Side-chain swaps in a nanobody against a Fusarium chromo domain-containing protein

How does a binder cover a surface that is both aromatic and charged? This site on a chromo domain-containing protein from Fusarium has three consecutive tryptophans on a strand, a tyrosine on a loop, and arginine and glutamate nearby. Burying rings is generally favorable, but taking water away from a charge is costly unless a polar partner replaces it.

Target sequence: MPNDDIVSQTITQKARDVSPASKEGVEWKIIDHKTETRDNVEIITVEPTVQGPYVLLRVEFKKPDSRHTLVHWFTERDIHLKNEQKLLSYWEKQGGRQRAVELPSDVVHLLRITRERVVKRDLGYGTKQYLVQFVGSPASQSEWWWASTVKETYIELYEEWVARARASN

Starting nanobody sequence: QVQLQESGGGLVQAGGSLRLSCAASGFTFSNIPAGWYRQAPGKEREFVAWIGGLGATDYADSVKGRFTISRDNAKNTVYLQMNSLKPEDTAVYYCARQKGFSASAGLYWGQGTQVTVSS

Folding the sequences together gives this model.
């Protein structure tokens, strides 16, 4: 059991080492996928507030000299954040994400907040809302969610949004 | 169709306490975010308290420290404990629940219960 934890941590660390954002010239492609069905508390950097099944992607990559090919598992969220087009193209080739993965239809994970609005009604309550994009889905399938719900379940996304909005002003 | 029924309103002297209840029927899920709003005569409806699906809470500044929202999922009921009541708390109190996580779906509303705080 300790060796399983060490291997899992090593894979996670190796995924960070070969991240496209951190290493220019590294070529990579998605070659497989699976669903992780247990509580994955050791993937702390991806989805700290949501327990349950996640999609993992198997990624093949090469170092700049192309002498070595490495294969590792990454969370769908990490890959989506790194290169949305590659992820969405992979799902298209699989015949669509919903068809290709075995997740309950009501299981969703938030990728990012992209916009905010205040909605006022004749009833006198203004409610802040966030436009949220889902992991594995294009921005065109984004939904407006109540800001309080996003803040409760995805505090890190909320904090990133507040920081980004402040920098843009 | 979802129905919300508030109860527990009434007349109370300043400094007193009341507990409002909001029982829901027609729901298939118990962990839907809910809240309380209030409307005094001639004023716009205002936010009072909110409880999230995971139990996080939020309050209007005017009621922080005096009001507590809570939930009993077994009874499908949301409560508002109101302590240290003031005359400015006088209003019709409305229970509200999200129809889902998507904001475009909107809110379900109760019919309201009157709370009157005499000085």
């Amino acid at each position: 059991m300790p060796n399983d934890d060490i291997v899992s941590q090593t894979i996670t660390q190796k995924a960070r080492d070969v991240s496209p954002a951190s290493k220019e010239g590294v070529e990579w492609k998605i070659i497989d996928h699976k669903t992780e069905t247990r509580d994955n508390v050791e993937i702390i950097t991806v989805e700290p507030t949501v327990q349950g099944p996640y999609v993992l992607l198997r990624v093949e990559f090469k170092k700049p000299d192309s002498r070595h090919t490495l294969v590792h598992w990454f969370t769908e969220r990490d890959i989506h954040l790194k290169n949305e087009q590659k992820l969405l193209s992979y799902w298209e080739k699989q015949g669509g994400r919903q068809r290709a993965v075995e997740l309950p239809s009501d299981v969703v994970h938030l990728l990012r907040i992209t916009r905010e609005r205040v909605v006022k009604r004749d009833l006198g309550y203004g409610t802040k809302q966030y436009l949220v994009q889902f992991v594995g889905s294009p921005a065109s399938q984004s939904e407006w969610w109540w800001a309080s719900t996003v803040k409760e379940t995805y505090i890190e996304l909320y904090e990133e949004w507040v920081a980004r909005a402040r920098a843009s002003n | 169709q979802v129905q919300l029924q508030e109860s527990g309103g009434g007349l109370v002297q300043a400094g007193g306490s009341l507990r409002l209840s909001c029982a829901a029927s027609g729901f298939t899920f118990s962990n839907i975010p809910a809240g309380w709003y209030r409307q005094a005569p001639g004023k716009e409806r205002e936010f009072v308290a909110w409880i999230g699906g995971l139990g996080a809470t939020d309050y209007a500044d005017s009621v922080k420290g005096r009001f507590t929202i809570s939930r009993d999922n077994a009874k499908n009921t949301v409560y508002l404990q109101m302590n240290s009541l003031k005359p400015e708390d006088t209003a019709v109190y409305y229970c509200a629940r999200q129809k889902g996580f998507s904001a475009s779906a909107g809110l379900y509303w109760g019919q309201g219960t009157q709370v009157t705080v005499s000085s």

All structures and outcomes here are computed predictions, untested by experiment. Numbering runs sequentially along each chain and follows no antibody scheme.

In the starting nanobody, CDR2 hydrogen-bonds through its backbone to target Glu152, CDR3 lies against target Trp144, Trp145 and Trp146, and framework Tyr37 rests on target Tyr125. This nanobody is our first lead, and each design is built from the current lead and compared with it.

1. We begin in CDR3 with p.Ala103Ile. Binder Ala103 nestles against target Gln129, Trp145 and Trp146, and its backbone hydrogen-bonds to that of Trp144. Following the swap, the nanobody is predicted to bind much more weakly. No reliable binding arrangement emerges, probably because a branched side chain cannot fit where a methyl group sits so close to the strand.

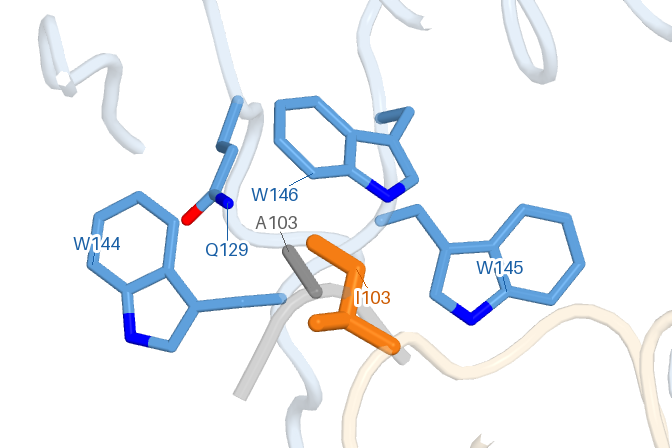
The p.Ala103Ile swap, with the old side chain gray, the new one orange, and target Gln129, Trp144, Trp145 and Trp146 blue. These views use one predicted model apiece and draw its polar contacts as dashes; only those that persist from model to model count as bonds in the text.

2. The swap p.Gln98Phe replaces a CDR3 glutamine that lies against target Trp146 and hydrogen-bonds to Thr149. After this change, the predicted affinity is lower. The nanobody cannot be placed with confidence, so its new contacts are unknown. A phenyl ring lacks the amide's hydrogen-bonding groups, which may matter even beside an aromatic patch.

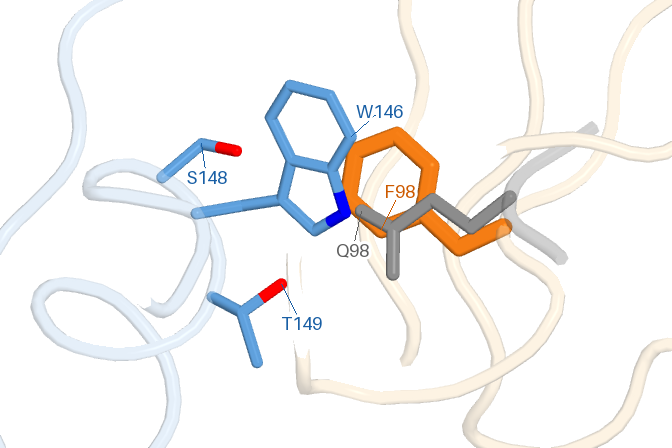
The p.Gln98Phe swap beside target Trp146, Ser148 and Thr149.

3. In CDR2, p.Gly52His adds a ring where glycine only grazes target Glu152. This likely makes the nanobody a far looser binder than the current lead. Its position on the target becomes uncertain, and a reasonable inference is that the loop has little room for a side chain here.

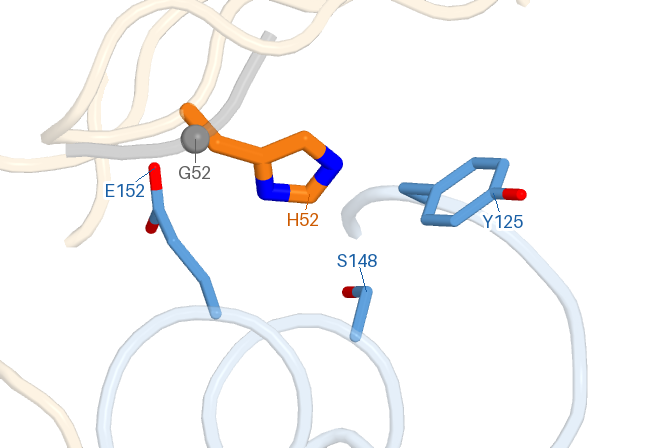
The p.Gly52His swap near target Tyr125, Ser148 and Glu152.

4. Three CDR3 residues change in p.Gln98Glu/p.Gly100Ser/p.Leu107Asp. Binder Gln98 contacts target Trp146 and Thr149, Gly100 brushes target Trp146, and Leu107 leans on target Tyr125 and Trp146. With these swaps, the nanobody is expected to grip much worse. There is no dependable model of the complex. Two new carboxylates beside aromatic rings could be costly to bury, although the effects of the swaps cannot be separated.

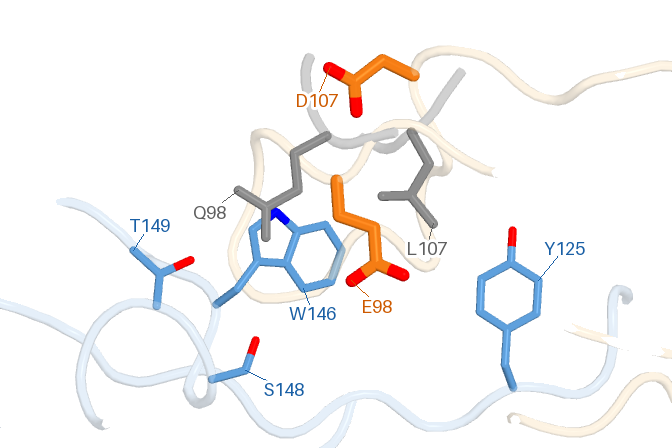
The p.Gln98Glu/p.Leu107Asp swaps, overlaid on the lead's pose, with target Tyr125, Trp146 and Thr149.

5. The design p.Gln98Ser/p.Phe101Leu/p.Leu107Asp alters the same glutamine and leucine, along with binder Phe101, which covers target Trp145 and Thr149. In the prediction, it behaves as a severely compromised binder. It finds no convincing placement. Shrinking two side chains and charging a third plausibly strips away much of CDR3's cover for the target's rings.

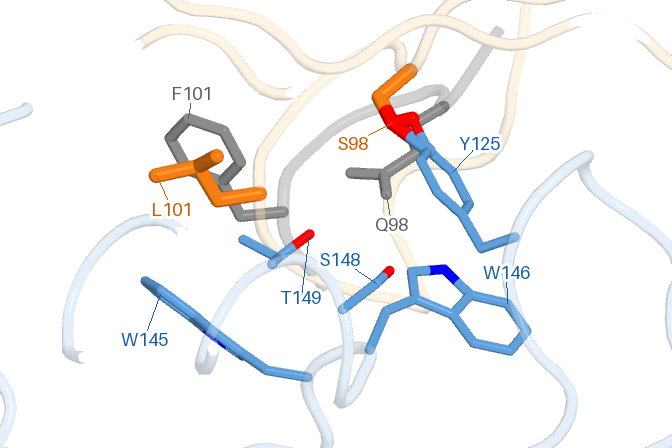
The p.Gln98Ser/p.Phe101Leu swaps among target Tyr125, Trp145, Trp146 and Thr149.

6. Consider p.Gly52Met/p.Ala103Ile/p.Ser104Met. Binder Gly52 and Ser104 make only glancing contact with target Glu152 and Trp144, respectively, while Ala103 sits against the tryptophan strand. Following these swaps, modelled binding is far weaker, and the geometry of the complex is unresolved. The isoleucine could account for this, as design 1 shows, so we learn little about either methionine.

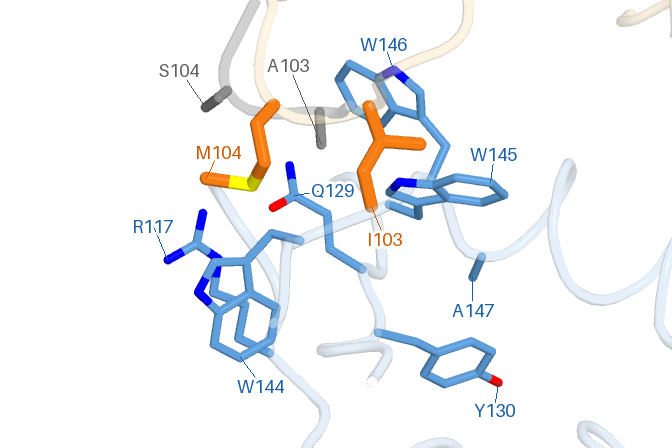
The p.Ala103Ile/p.Ser104Met swaps, overlaid on the lead's pose, with target Arg117, Gln129 and Trp144 to Trp146.

7. The swap p.Ser104Asp puts a carboxylate in CDR3 where serine just reaches target Trp144. After it, the computed affinity is higher, and this design becomes the current lead. Asp104 forms a salt bridge with target Arg117, the likely source of the gain. The nanobody also shifts, so that its Gln98 rests on target Tyr125 instead of Trp146.

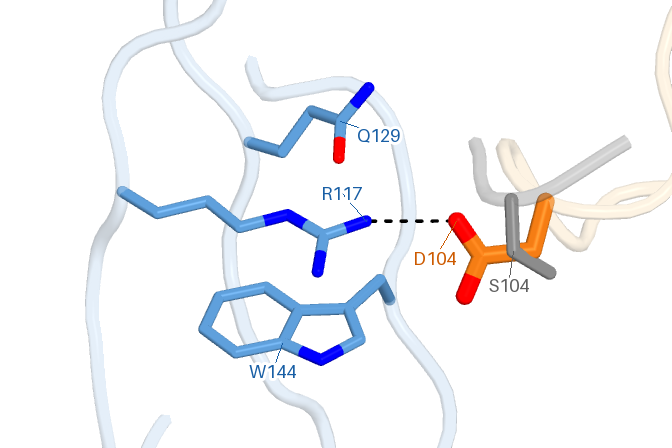
The p.Ser104Asp swap with target Arg117, Gln129 and Trp144.

8. The design p.Gly55Thr/p.Phe101Asn/p.Asp104Thr spans CDR2 and CDR3. In the lead, the Gly55 backbone bonds to target Glu152, Phe101 lies on target Trp145, and Asp104 pairs with target Arg117. The combination likely makes a looser binder. Thr55 keeps the backbone bond and Asn101 still meets Trp145, but Thr104 hardly reaches Arg117 or Trp144, and binder Ala56 stops packing against Glu152. The missing salt bridge is a plausible cause, though the other swaps may contribute.

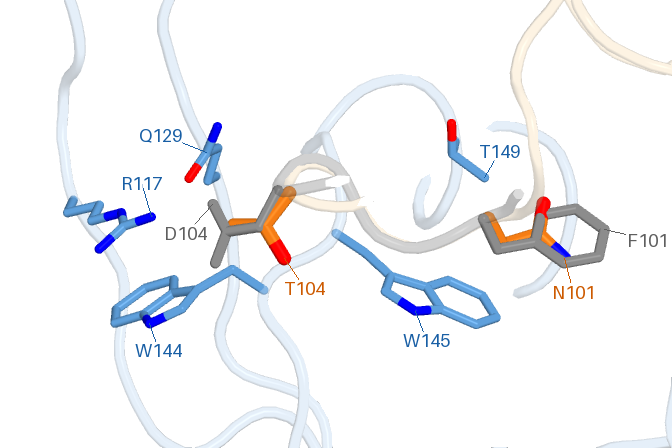
The p.Phe101Asn/p.Asp104Thr swaps with target Arg117, Trp144, Trp145 and Thr149.

9. In p.Ser102Lys, a long cationic side chain replaces a CDR3 serine that skims target Glu143, Trp144 and Trp145. With it, the nanobody is predicted to grip worse. Lys102 lies against Glu143 without a salt bridge, and the binder moves. Its Gln98 regains target Trp146 and Thr149, and its Phe101 gains a backbone bond to Trp146. However, binder Trp50 and Gln98 lose their packing against target Tyr125, as does Leu54 against target Thr153. The trade appears to cost more than it returns.

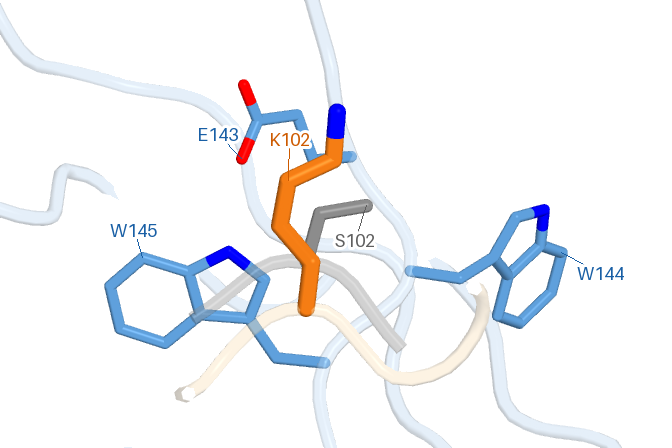
The p.Ser102Lys swap beside target Glu143, Trp144 and Trp145.

10. The swap p.Trp50Tyr exchanges aromatics in CDR2, where tryptophan rests against target Tyr125 and Ser148. This variant behaves computationally as a compromised binder. Tyr50 keeps both contacts and adds a hydrogen bond to target Thr149, so the contacts do not explain the loss. Note that an extra hydrogen bond is no guarantee of a gain.

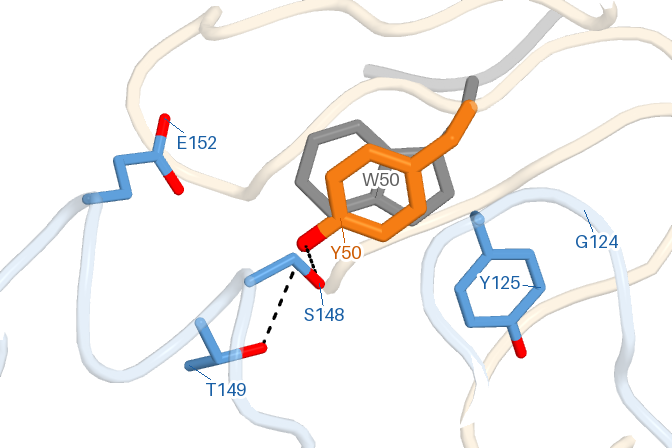
The p.Trp50Tyr swap with target Tyr125, Ser148 and Thr149.

11. Next is p.Leu107Met in CDR3. In the current lead, the leucine only lightly touches target Leu123 and Tyr125. Following the swap, the nanobody is expected to bind about as strongly as before. Met107 settles against Tyr125, perhaps gaining only enough to pay for ordering a more flexible chain. The lead keeps its leucine.

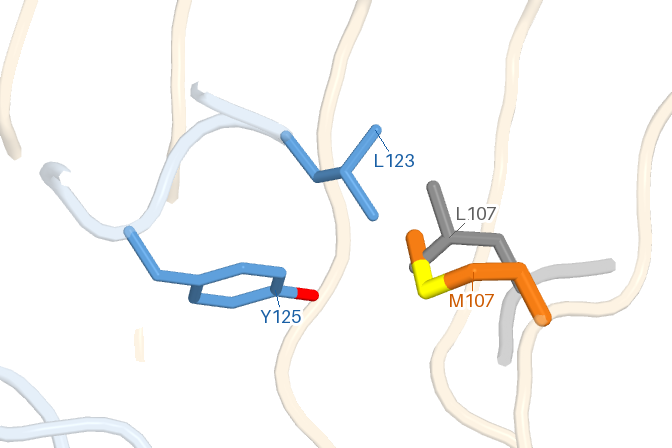
The p.Leu107Met swap near target Leu123 and Tyr125.

12. The swap p.Asp104Gly acts on the residue that pairs with target Arg117. After it, predicted affinity is much lower. Gly104 makes only faint contact with target Trp144, the salt bridge is gone, and binder Gln98 no longer packs against target Tyr125. Besides removing the charge, glycine may loosen the loop next to the closely fitted Ala103.

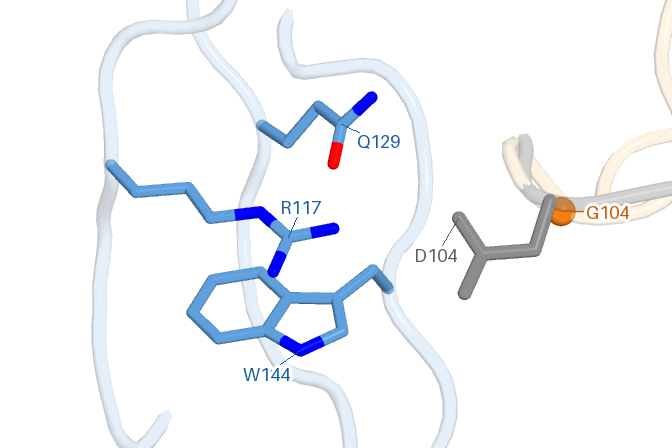
The p.Asp104Gly swap with target Arg117, Gln129 and Trp144.

13. In CDR2, p.Asp58Asn turns a carboxylate at the fringe of target Gly124 into an amide. This likely makes a tighter binder, and the current lead now carries both Asn58 and Asp104. Asn58 hydrogen-bonds to the Gly124 backbone, and binder Trp50 gains a hydrogen bond to target Tyr125. Asparagine can donate a hydrogen bond whereas charged aspartate cannot, which probably suits this stretch of backbone.

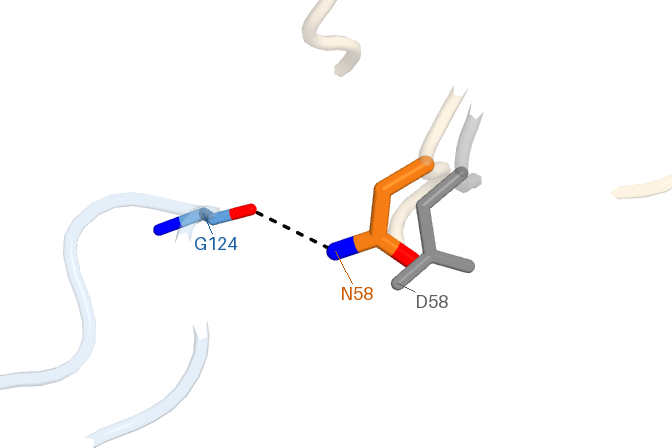
The p.Asp58Asn swap beside target Gly124.

14. The design p.Ala103Trp returns to the alanine that touches target Gln129, Trp145 and Trp146 and pairs with the Trp144 backbone. With tryptophan there, the modelled grip is far worse. No trustworthy complex results. As with isoleucine, the simplest reading is lack of space, however aromatic the neighbors are.

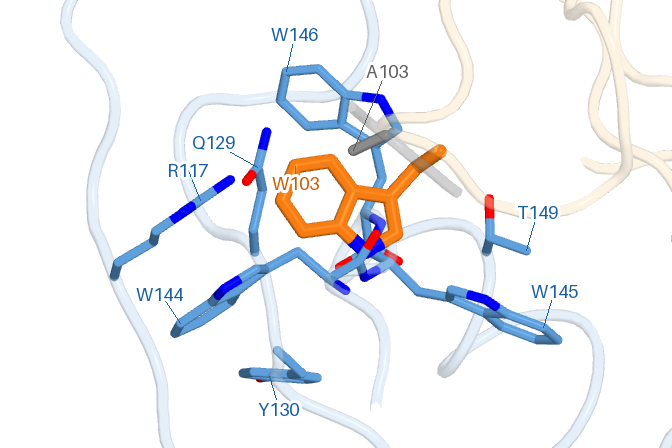
The p.Ala103Trp swap, overlaid on the lead's pose, with target Gln129 and Trp144 to Trp146.

15. The swap p.Gly53Phe changes a CDR2 glycine whose backbone hydrogen-bonds to target Glu152. The variant is predicted to behave as a badly compromised binder. Phe53 retains that bond and adds packing against target Thr153, so the contacts offer no explanation. Strain from accommodating a large ring is one possibility.

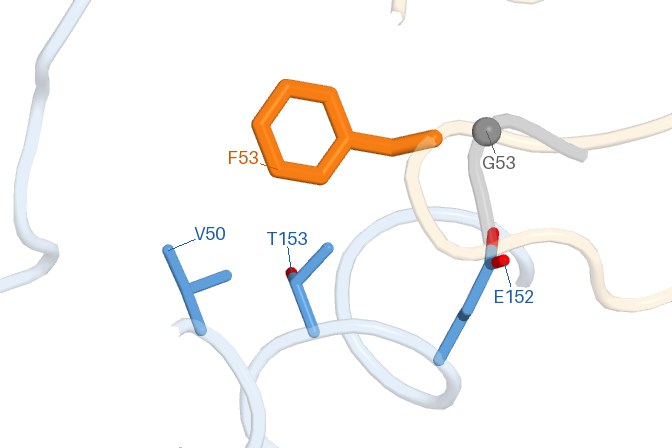
The p.Gly53Phe swap near target Val50, Glu152 and Thr153.

16. Here p.Asp104Thr appears alone, at the binder's partner for target Arg117. Following it, the nanobody is computed to bind more weakly. Thr104 merely brushes target Arg117 and Trp144. Serine, glycine and threonine all fall short of aspartate, which supports the inference that the charge pair is what counts.

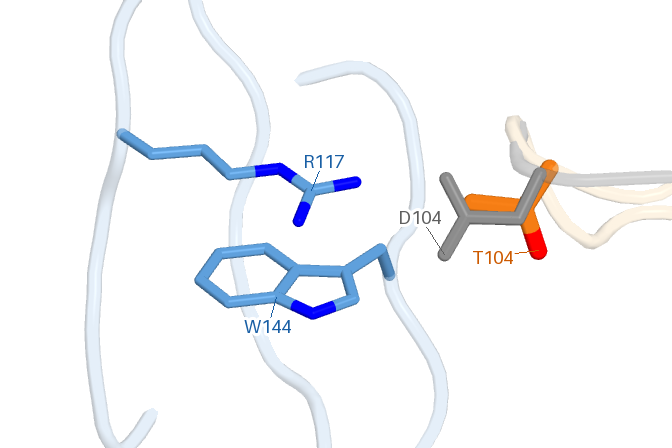
The p.Asp104Thr swap with target Arg117 and Trp144.

17. The design p.Ile32Ala/p.Trp50Leu/p.Gly53Pro spans CDR1 and CDR2. Binder Ile32 has no lasting target contact, Trp50 lies against and hydrogen-bonds to target Tyr125, and the Gly53 backbone bonds to target Glu152. After these swaps, predicted affinity is higher, and the design becomes the current lead. Leu50 fits against target Gly124 and Tyr125. Pro53 gives up the backbone bond and rests on target Thr149 and Thr153. Binder Pro33 gains contact with target Tyr125, and binder Phe101 with Thr149. Compact nonpolar groups and a stiffer loop may seat the nanobody better, but no single swap can be credited.

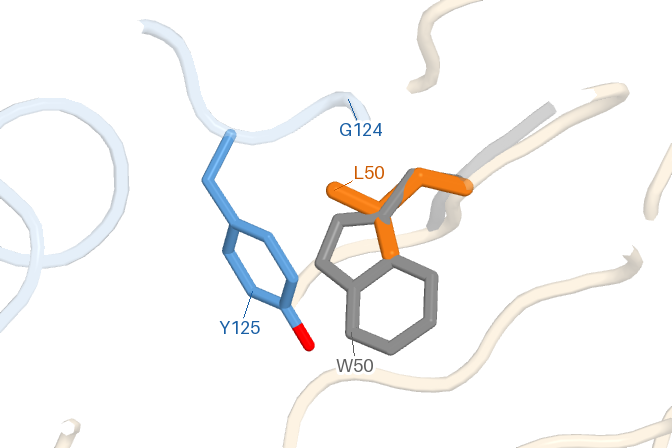
The p.Trp50Leu swap beside target Gly124 and Tyr125.

The best design overall is design 17, which carries p.Ile32Ala/p.Trp50Leu/p.Gly53Pro/p.Asp58Asn/p.Ser104Asp relative to the start. It is predicted to bind far better than the starting nanobody, and its interface is modelled with confidence.

Final sequence: QVQLQESGGGLVQAGGSLRLSCAASGFTFSNAPAGWYRQAPGKEREFVALIGPLGATNYADSVKGRFTISRDNAKNTVYLQMNSLKPEDTAVYYCARQKGFSADAGLYWGQGTQVTVSS

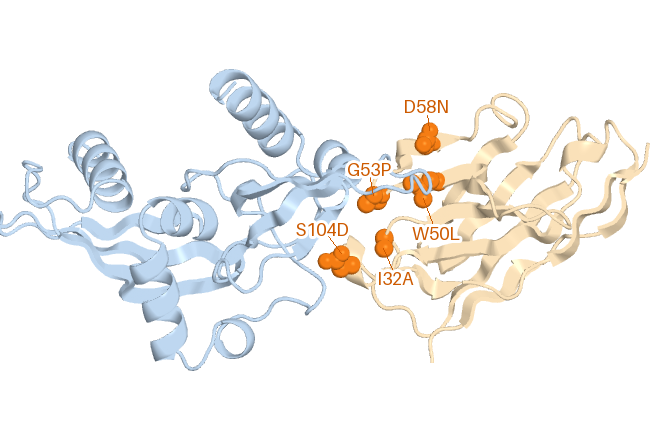
The whole final complex, with the target pale blue, the nanobody pale orange, and side chains that differ from the start as orange spheres.

What, then, does this target want? Along its tryptophan strand, the predictions favor a small alanine at binder position 103, which allows backbone pairing with target Trp144, and an aspartate at 104 to meet target Arg117. Binder Phe101 covers target Trp145 and Thr149, though its contribution is never isolated.

Around the target loop from Leu123 to Tyr125, the predictions favor neutral amides at binder positions 58 and 98, with packing from binder Pro33, Tyr37, Phe47 and Leu50. At the target helix, the backbone of binder residues 54 to 56 holds Glu152, while Pro53 lies on the two threonines. Leu50 and Pro53 are supported only as a set with Ala32.

The predictions argue against bulk at binder positions 52 and 103, phenylalanine at 53 or 98, tyrosine at 50, lysine at 102, and loss of the charge at 104. Acidic side chains facing the target's rings also look unfavorable, although that evidence comes only from combined swaps.